# Editing an antibody against prefoldin subunit 5

The target is prefoldin subunit 5 (PFD5) from Arabidopsis thaliana.

Target sequence: MASSSSRGEMEKMGIDQLKALKEQADLEVNLLQDSLNNIRTATVRLDAAAAALNDLSLRPQGKKMLVPLTASLYVPGTLDEADKVLVDIGTGYFIEKTMDDGKDYCQRKINLLKSNFDQLFEVAAKKKSVADEAGMVLQAKVKQLTAATTS

Starting antibody Fv, numbered sequentially along each chain: VH: EVQLVESGGGLVRPGRSLRLSCTVSGFTFGDYTMSWVRQAPGKGLEWISFIRSKAYGGTTEYAASVKGRFTISRDDSKNIAYLQMNSLKTEDTAVYYCARDEDYPIYWEDYFDLWGQGTTVTVSS VL: DIQMTQSPSSLSASVGDRVTITCRTSQGISNALAWYQQKPGKAPKLLIFEASTLEYGVPSRFSGSGSGTVFTLTISSLQPEDFAAYYCQQFNSYPYTFGQGTRLEIK

Co-folded model of the target and the binder:
Amino acid sequence: MASSSSRGEMEKMGIDQLKALKEQADLEVNLLQDSLNNIRTATVRLDAAAAALNDLSLRPQGKKMLVPLTASLYVPGTLDEADKVLVDIGTGYFIEKTMDDGKDYCQRKINLLKSNFDQLFEVAAKKKSVADEAGMVLQAKVKQLTAATTS
Amino acid sequence: EVQLVESGGGLVRPGRSLRLSCTVSGFTFGDYTMSWVRQAPGKGLEWISFIRSKAYGGTTEYAASVKGRFTISRDDSKNIAYLQMNSLKTEDTAVYYCARDEDYPIYWEDYFDLWGQGTTVTVSS
Amino acid sequence: DIQMTQSPSSLSASVGDRVTITCRTSQGISNALAWYQQKPGKAPKLLIFEASTLEYGVPSRFSGSGSGTVFTLTISSLQPEDFAAYYCQQFNSYPYTFGQGTRLEIK
Repeated sequence: MASSSSRGEMEKMGIDQLKALKEQADLEVNLLQDSLNNIRTATVRLDAAAAALNDLSLRPQGKKMLVPLTASLYVPGTLDEADKVLVDIGTGYFIEKTMDDGKDYCQRKINLLKSNFDQLFEVAAKKKSVADEAGMVLQAKVKQLTAATTS
Repeated sequence: EVQLVESGGGLVRPGRSLRLSCTVSGFTFGDYTMSWVRQAPGKGLEWISFIRSKAYGGTTEYAASVKGRFTISRDDSKNIAYLQMNSLKTEDTAVYYCARDEDYPIYWEDYFDLWGQGTTVTVSS
Repeated sequence: DIQMTQSPSSLSASVGDRVTITCRTSQGISNALAWYQQKPGKAPKLLIFEASTLEYGVPSRFSGSGSGTVFTLTISSLQPEDFAAYYCQQFNSYPYTFGQGTRLEIK
């Protein structure tokens, strides 16, 4: 949300300055929206991982399950080690964790992502308001200039 | 090669100002939070400030010992992070390191996986 | 601010020894703890994050454990290159704080 002093500064700007302000604000909003989508995607993945870990912890070692070989082909298999999982550390490498450590990891990261999403959403909303206000002031100035140049 | 190179250190008198630079190469600078951490002679490490990437709001935080006197900034087009240090005190004498915060920035958990070599700031009368 | 206290402050040991360094926090930080190694005249190097996860490229003789308020760094068989200062750091909340450091010296 832009302040009244911010609006007053916009109204003092020339048309070229306002165009630059709006373009920069629009670019920043697009970046922030992409980042919000990244957070949402990561949250969905961690929710799915947490659900899978919970399901696995309810099954004893050796239980039969379908193991994917491709997106369309599954084979029967068994759970080899009931207490251990591999966790993606975000670099393409996986580390071994106990089932409980994996659940704790997922839950802690989900909580961080939800809090970060809320904070970033507020930042994006404020930047969007600046972009919208700059657009309105720009439009008004263009109309004033057009009226001034007509006889 | 991935590296951070600090510059701008030197000898200054109390009350004066100094600007440190951290020049980055070998990774996508604009994606990362950058921090400054200092180490007084013979002492431990002290976190000073961070600036988040613009994609995550470009927000800043400061340690109480420097808040109001130091300003962190970044220029993503030049791959440089800055620390503007005003009203310097003898207590600010230290080696100043720039550091990259973790390489997966959605979590906003700041531990430092890459450090520069440091630049020395000496504040004495 | 979360205070971080390391023990011991200094330690003498021989190549091949097993060494343990402890970091205590003034309040609970879950697993939001990192360990760093710093050699004389050099910048710190990240060893361990999230209390027990080794950074890529760190030798397996380093390990970390603990949660809450007490954390340990263990070096299972000291090598000549391990003589350095070691620091813990919490990343649970601002301001981020470090332990005072532990100097590990050759005996």

All structures and outcomes here are computed predictions, not measurements.

## Heavy A55W+Y107Q+W108Q

Problem: Heavy Ala55 hydrogen-bonds through its backbone to target Ser35. Heavy Tyr107 and Trp108 together cover target Leu46, Lys109, Leu113, Asn116 and Gln119. What happens when the alanine grows and both rings become glutamine?

Solution: A large predicted loss follows. The mutant cannot be placed reliably, so its contacts are unknown. Lost aromatic packing or crowding by the new tryptophan could be responsible.

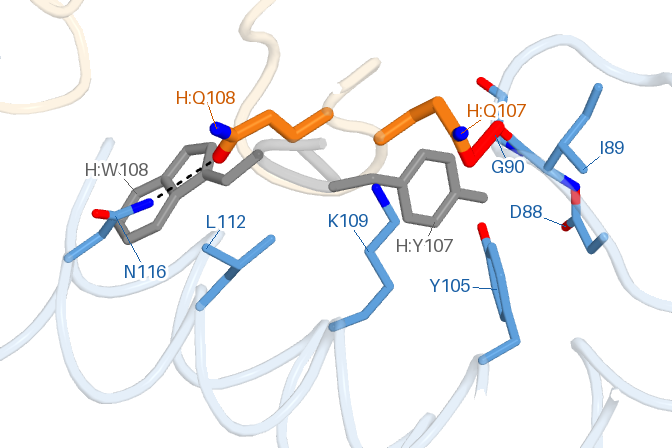
Heavy Y107Q+W108Q near target Lys109, Leu112 and Asn116, with the old binder overlaid on the new pose, old side chains gray, new ones orange and target residues blue. These views use one predicted model apiece and draw its polar contacts as dashes; the text goes by what most predictions agree on, which may be fewer bonds.

## Heavy Y104W and light N31S+T53I+Y56S

Problem: Heavy Tyr104 grazes target Gly90, light Asn31 hydrogen-bonds to target Arg108, light Thr53 meets target Ile95, and light Tyr56 has no steady partner. How does replacing them play out?

Solution: This is a predicted gain, and the mutant becomes the template for further edits. Heavy Trp104 rests against target Gly90 and Thr91, while light Ile53 gives target Ile95 a nonpolar neighbor. Light Ser31 only brushes the target, and light Ser56 stays free. Better packing may explain the gain, though no edit is isolated.

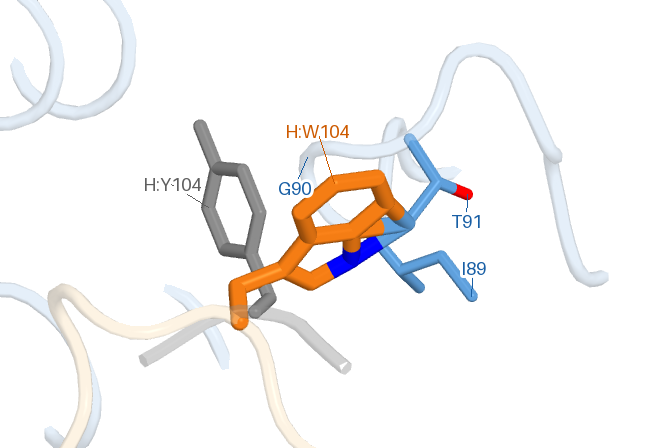
Heavy Y104W beside target Ile89, Gly90 and Thr91.

## Heavy W104Y+I106L+Y107F

Problem: Heavy Trp104 touches target Gly90 and Thr91. Heavy Ile106 and Tyr107 cover target Ile39, Lys109 and Leu113, and both make backbone hydrogen bonds to target Asn116. Do conservative swaps matter?

Solution: The prediction is essentially unchanged, so the template stays. Heavy Tyr104 loses steady contact, heavy Leu106 meets target Asn38 and Ile39, and heavy Phe107 keeps the tyrosine's partners. Both backbone bonds survive, suggesting that similar side chains preserve the loop's fit.

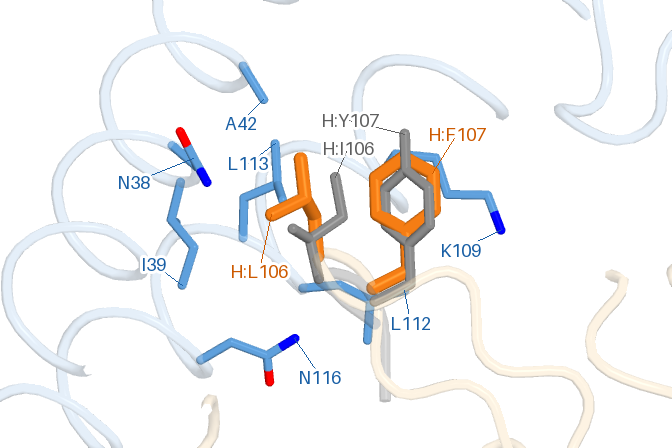
Heavy I106L+Y107F among target Ile39, Lys109, Leu113 and Asn116.

## Heavy K54I+A55R+W108Y+E109A and light I53L

Problem: Heavy Lys54 and Ala55 sit by target Leu31, heavy Trp108 against target Asn116 and Gln119, and light Ile53 against target Ile95. Heavy Glu109 forms salt bridges with target Arg108 and Lys109. What comes of changing them all?

Solution: The predicted loss is large, with no dependable binding position. Removing an acid that faces two positive charges is a plausible cause, but the other edits may contribute.

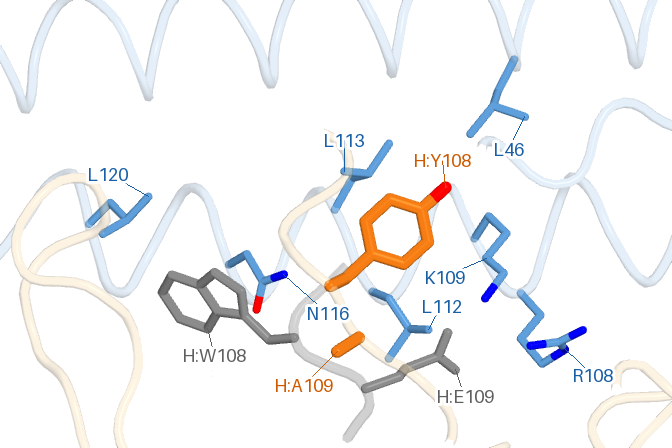
Heavy W108Y+E109A near target Arg108, Lys109 and Asn116.

## Heavy T33W+W104Y+P105D

Problem: Heavy Thr33 and Pro105 lack steady target contacts, while heavy Trp104 lies against target Gly90 and Thr91. What do these peripheral edits do?

Solution: They bring a predicted loss. None of the new residues holds a contact. The tryptophan's packing is gone, but it also vanished in the earlier neutral mutant, so contacts alone do not explain this result.

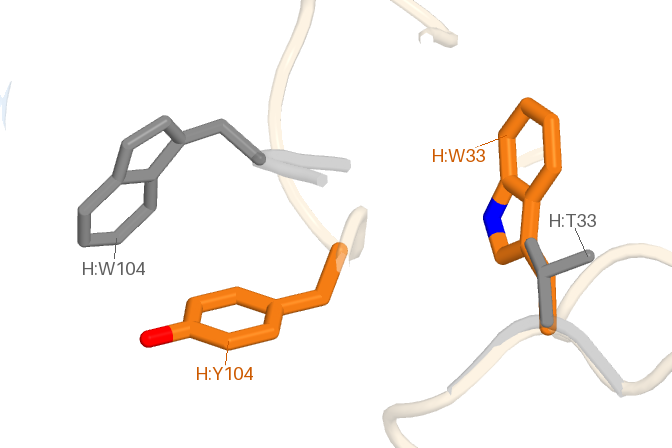
Heavy T33W+W104Y, with the old binder overlaid on the new pose and no target residue close enough to draw.

## Heavy W104Q+W108T+E109Y and light E50Q

Problem: Heavy Glu109 and light Glu50 both pair with target Arg108 and Lys109. Heavy Trp104 and Trp108 cover target Gly90, Thr91, Asn116 and Gln119. How do uncharged polar replacements fare?

Solution: The result is a large predicted loss, leaving the mutant's placement uncertain. Giving up both acids and both broad rings probably costs charge pairing and packing together.

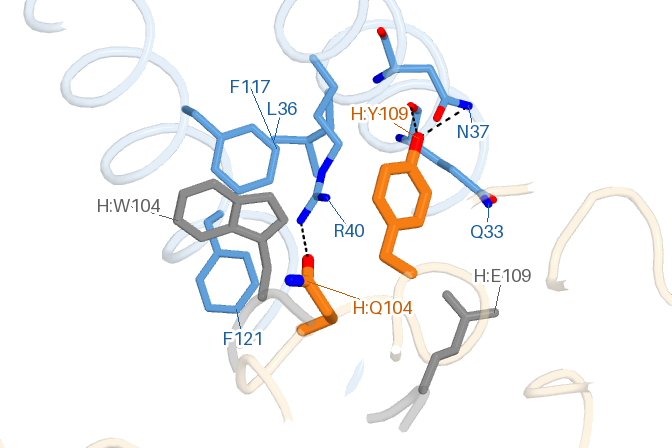
Heavy W104Q+E109Y near target Leu36, Arg40 and Phe117, with the old binder overlaid on the new pose.

## Heavy E102R+W104Y

Problem: Heavy Glu102 has no steady partner, and heavy Trp104 meets target Gly90 and Thr91. What does a charge reversal beside a smaller ring do?

Solution: The prediction holds level, and the template is kept. Heavy Arg102 stays free, while heavy Tyr104 retains the packing and hydrogen-bonds to the backbone of target Gly90. Tyrosine seems an adequate substitute in this setting.

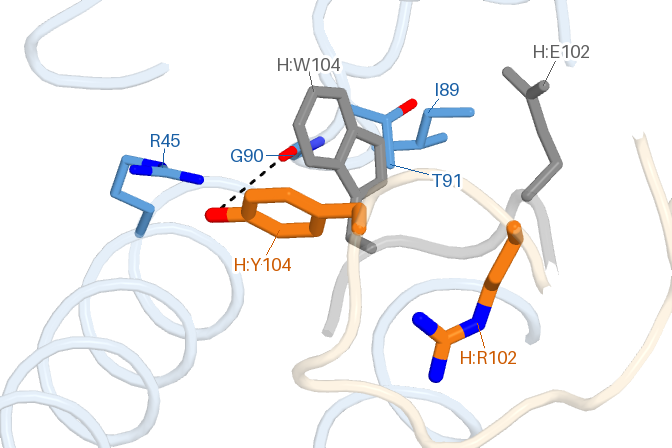
Heavy E102R+W104Y near target Arg45, Gly90 and Thr91.

## Heavy D31Y+T59I+E102R+W104E+P105D

Problem: Heavy Thr59 skims target Val123, and heavy Trp104 contacts target Gly90 and Thr91. Heavy Asp31, Glu102 and Pro105 have no lasting contacts. Where does this combination land?

Solution: A slight predicted gain makes it the new template. Heavy Ile59 settles against target Val123 and heavy Arg102 grazes target Thr91; the other new residues remain unengaged. Elsewhere, light Ser30 gains a hydrogen bond to target Arg108, while heavy Tyr56 leaves target Ile39. The nonpolar match at heavy Ile59 may help offset the lost packing.

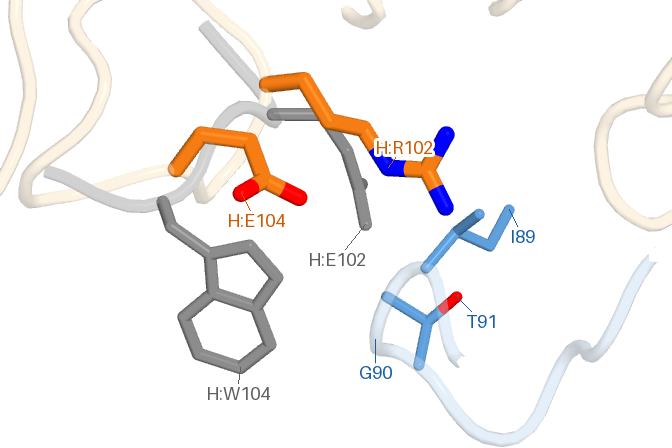
Heavy E102R+W104E near target Ile89, Gly90 and Thr91.

## Heavy Y31D and light I53F+S56T

Problem: Light Ile53 now nestles against target strand residues Ile89, Tyr93 and Ile95. Heavy Tyr31 and light Ser56 have no steady partners. Does a ring suit this hydrophobic patch?

Solution: There is no clear predicted change, and the template stands. Light Phe53 keeps target Ile89 and Ile95 but misses Tyr93. The patch appears to accept either nonpolar side chain.

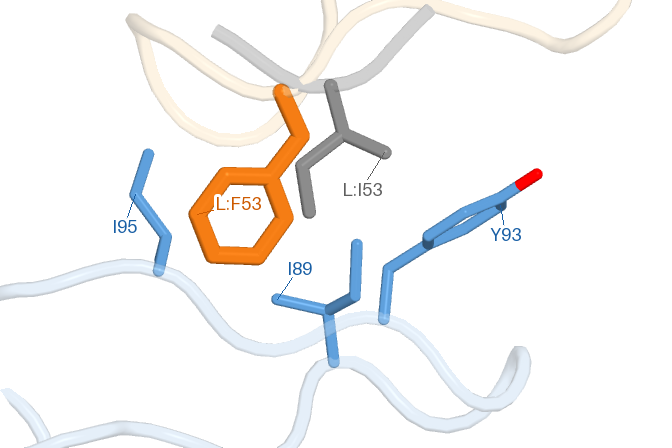
Light I53F beside target Ile89, Tyr93 and Ile95.

## Heavy G58Y+D103G and light N92L

Problem: Light Asn92 lightly touches target Arg108 and Leu112, while heavy Gly58 and Asp103 make no regular contact. What follows from replacing them?

Solution: The mutant earns a predicted gain and becomes the template. Light Leu92 and the unchanged light Ala32 now lean on target Arg108, perhaps using its hydrocarbon stem. Heavy Tyr58 and Gly103 find no steady partners, but could contribute through loop shape.

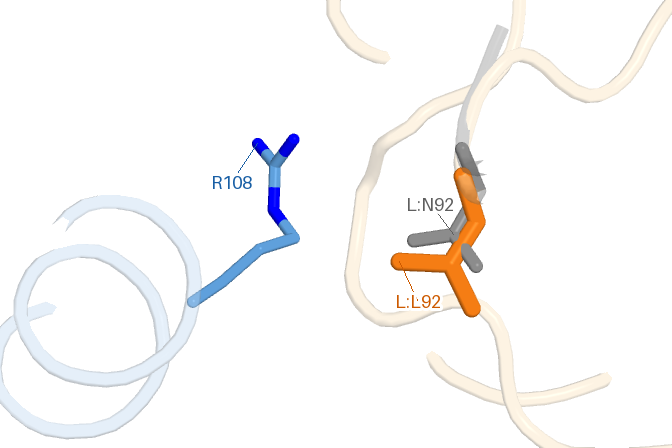
Light N92L beside target Arg108.

## Heavy W108S+E109D and light S30E

Problem: Heavy Trp108 covers target Asn116 and Gln119, heavy Glu109 bridges target Arg108 and Lys109, and light Ser30 hydrogen-bonds to target Asp104 and Arg108. What if the heavy side chains shrink and the light chain adds an acid?

Solution: The trade is a predicted loss. Heavy Asp109 keeps the salt bridges and light Glu30 adds one to target Arg108. However, heavy Ser108 hardly reaches the target, and heavy Ile106 lets go of target Leu113 and Asn116. Extra charge pairing apparently cannot make up for the loosened loop.

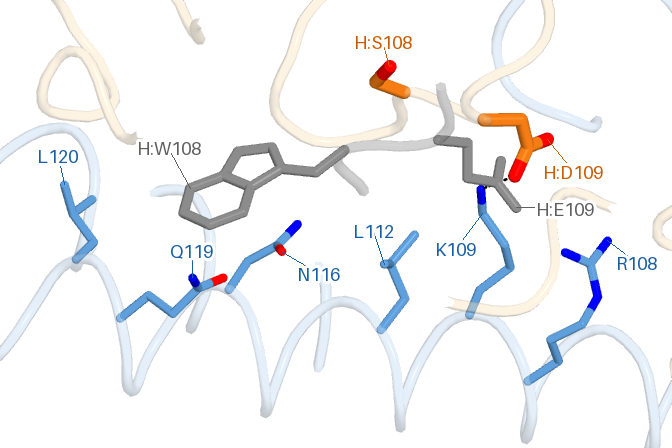
Heavy W108S+E109D near target Arg108, Lys109, Asn116 and Gln119.

## Heavy Y56L and light S30E

Problem: Heavy Tyr56 rests on target Ser35, and light Ser30 bonds to target Asp104 and Arg108. How does the same light edit fare alongside a leucine?

Solution: This time the predicted loss is large. Light Glu30 again pairs with target Arg108, but the antibody shifts. Heavy Leu56 only skims target Ile39 and Leu120, and heavy Ile106 again loses target Leu113 and Asn116. The tyrosine may help seat the antibody, although light S30E, shared by both mutants, is also suspect.

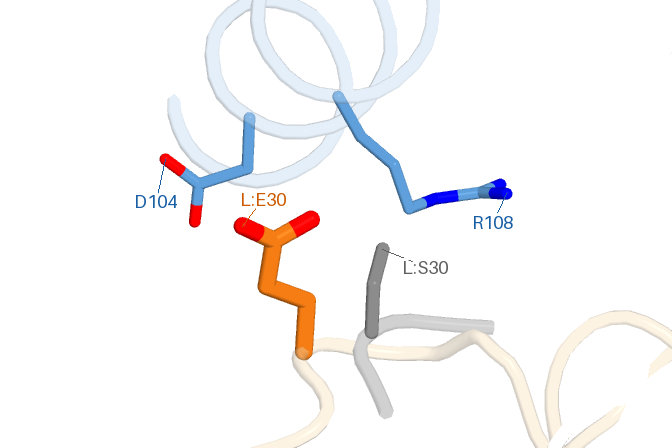
Light S30E beside target Asp104 and Arg108.

## Heavy Y31D+F50Y

Problem: Neither heavy Tyr31 nor heavy Phe50 touches the target steadily. Does making them more polar matter?

Solution: The predicted effect is neutral, so the template remains. Neither replacement gains a contact, which probably explains the indifference.

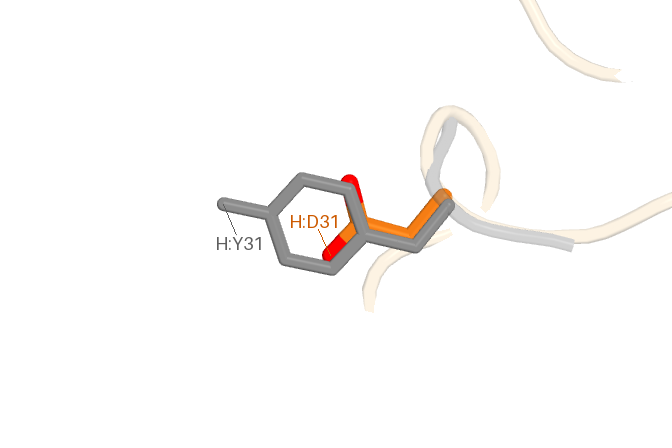
Heavy Y31D, with no target residue close enough to draw.

## Heavy Y31D+R102Y and light Y94T

Problem: Heavy Tyr31, heavy Arg102 and light Tyr94 all lack steady partners in this template. What do new side chains bring?

Solution: The prediction barely moves, and the edits are dropped. Only heavy Tyr102 reaches the target, brushing its Thr91, which seems too little to matter.

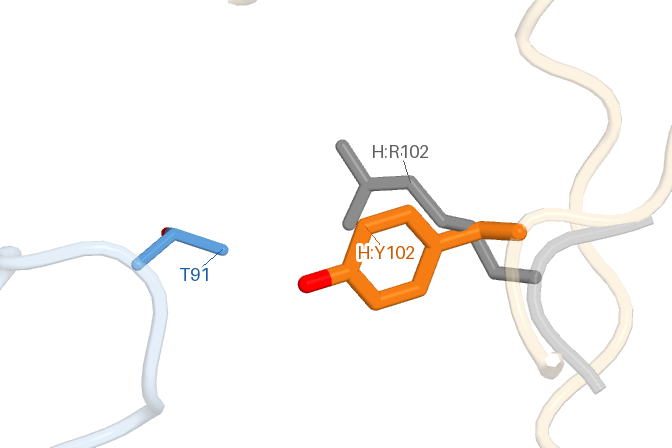
Heavy R102Y near target Thr91.

## What this target wants from a binder

The best design carries heavy D31Y+G58Y+T59I+E102R+D103G+Y104E+P105D and light N31S+T53I+Y56S+N92L. It represents a large predicted gain over the start, with an interface modelled at moderate confidence.

Final sequence: VH: EVQLVESGGGLVRPGRSLRLSCTVSGFTFGYYTMSWVRQAPGKGLEWISFIRSKAYGYITEYAASVKGRFTISRDDSKNIAYLQMNSLKTEDTAVYYCARDRGEDIYWEDYFDLWGQGTTVTVSS VL: DIQMTQSPSSLSASVGDRVTITCRTSQGISSALAWYQQKPGKAPKLLIFEASILESGVPSRFSGSGSGTVFTLTISSLQPEDFAAYYCQQFLSYPYTFGQGTRLEIK

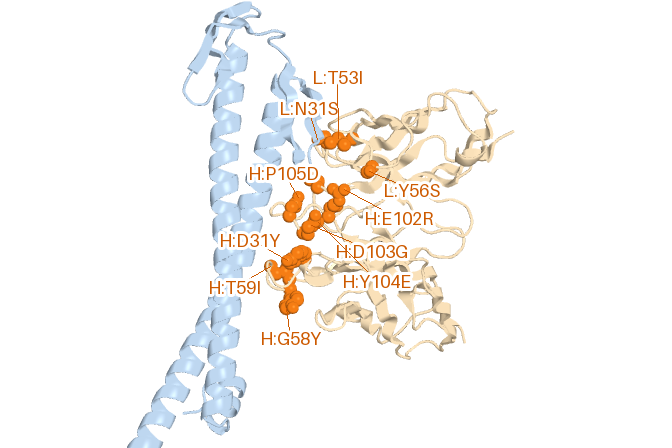
The final complex, with the target pale blue, the binder pale orange and side chains that differ from the start as orange spheres.

The predictions favor a bulky heavy CDR3 loop against the target's helices: an aliphatic residue at heavy 106, an aromatic at heavy 107 and tryptophan at heavy 108, with the backbone bonds to target Asn116 intact. They also favor acids at heavy 109 and light 50, facing the positive patch of target Arg108 and Lys109.

Around that core, predicted gains accompany nonpolar side chains at light 53 on the target's strands, heavy 59 by target Val123 and light 92 by target Arg108.

The predictions disfavor mutants that strip the core's rings or acids, enlarge heavy Ala55, swap heavy Tyr56 for leucine or put glutamate at light 30. Because every mutant combines edits, each single-position preference remains an inference.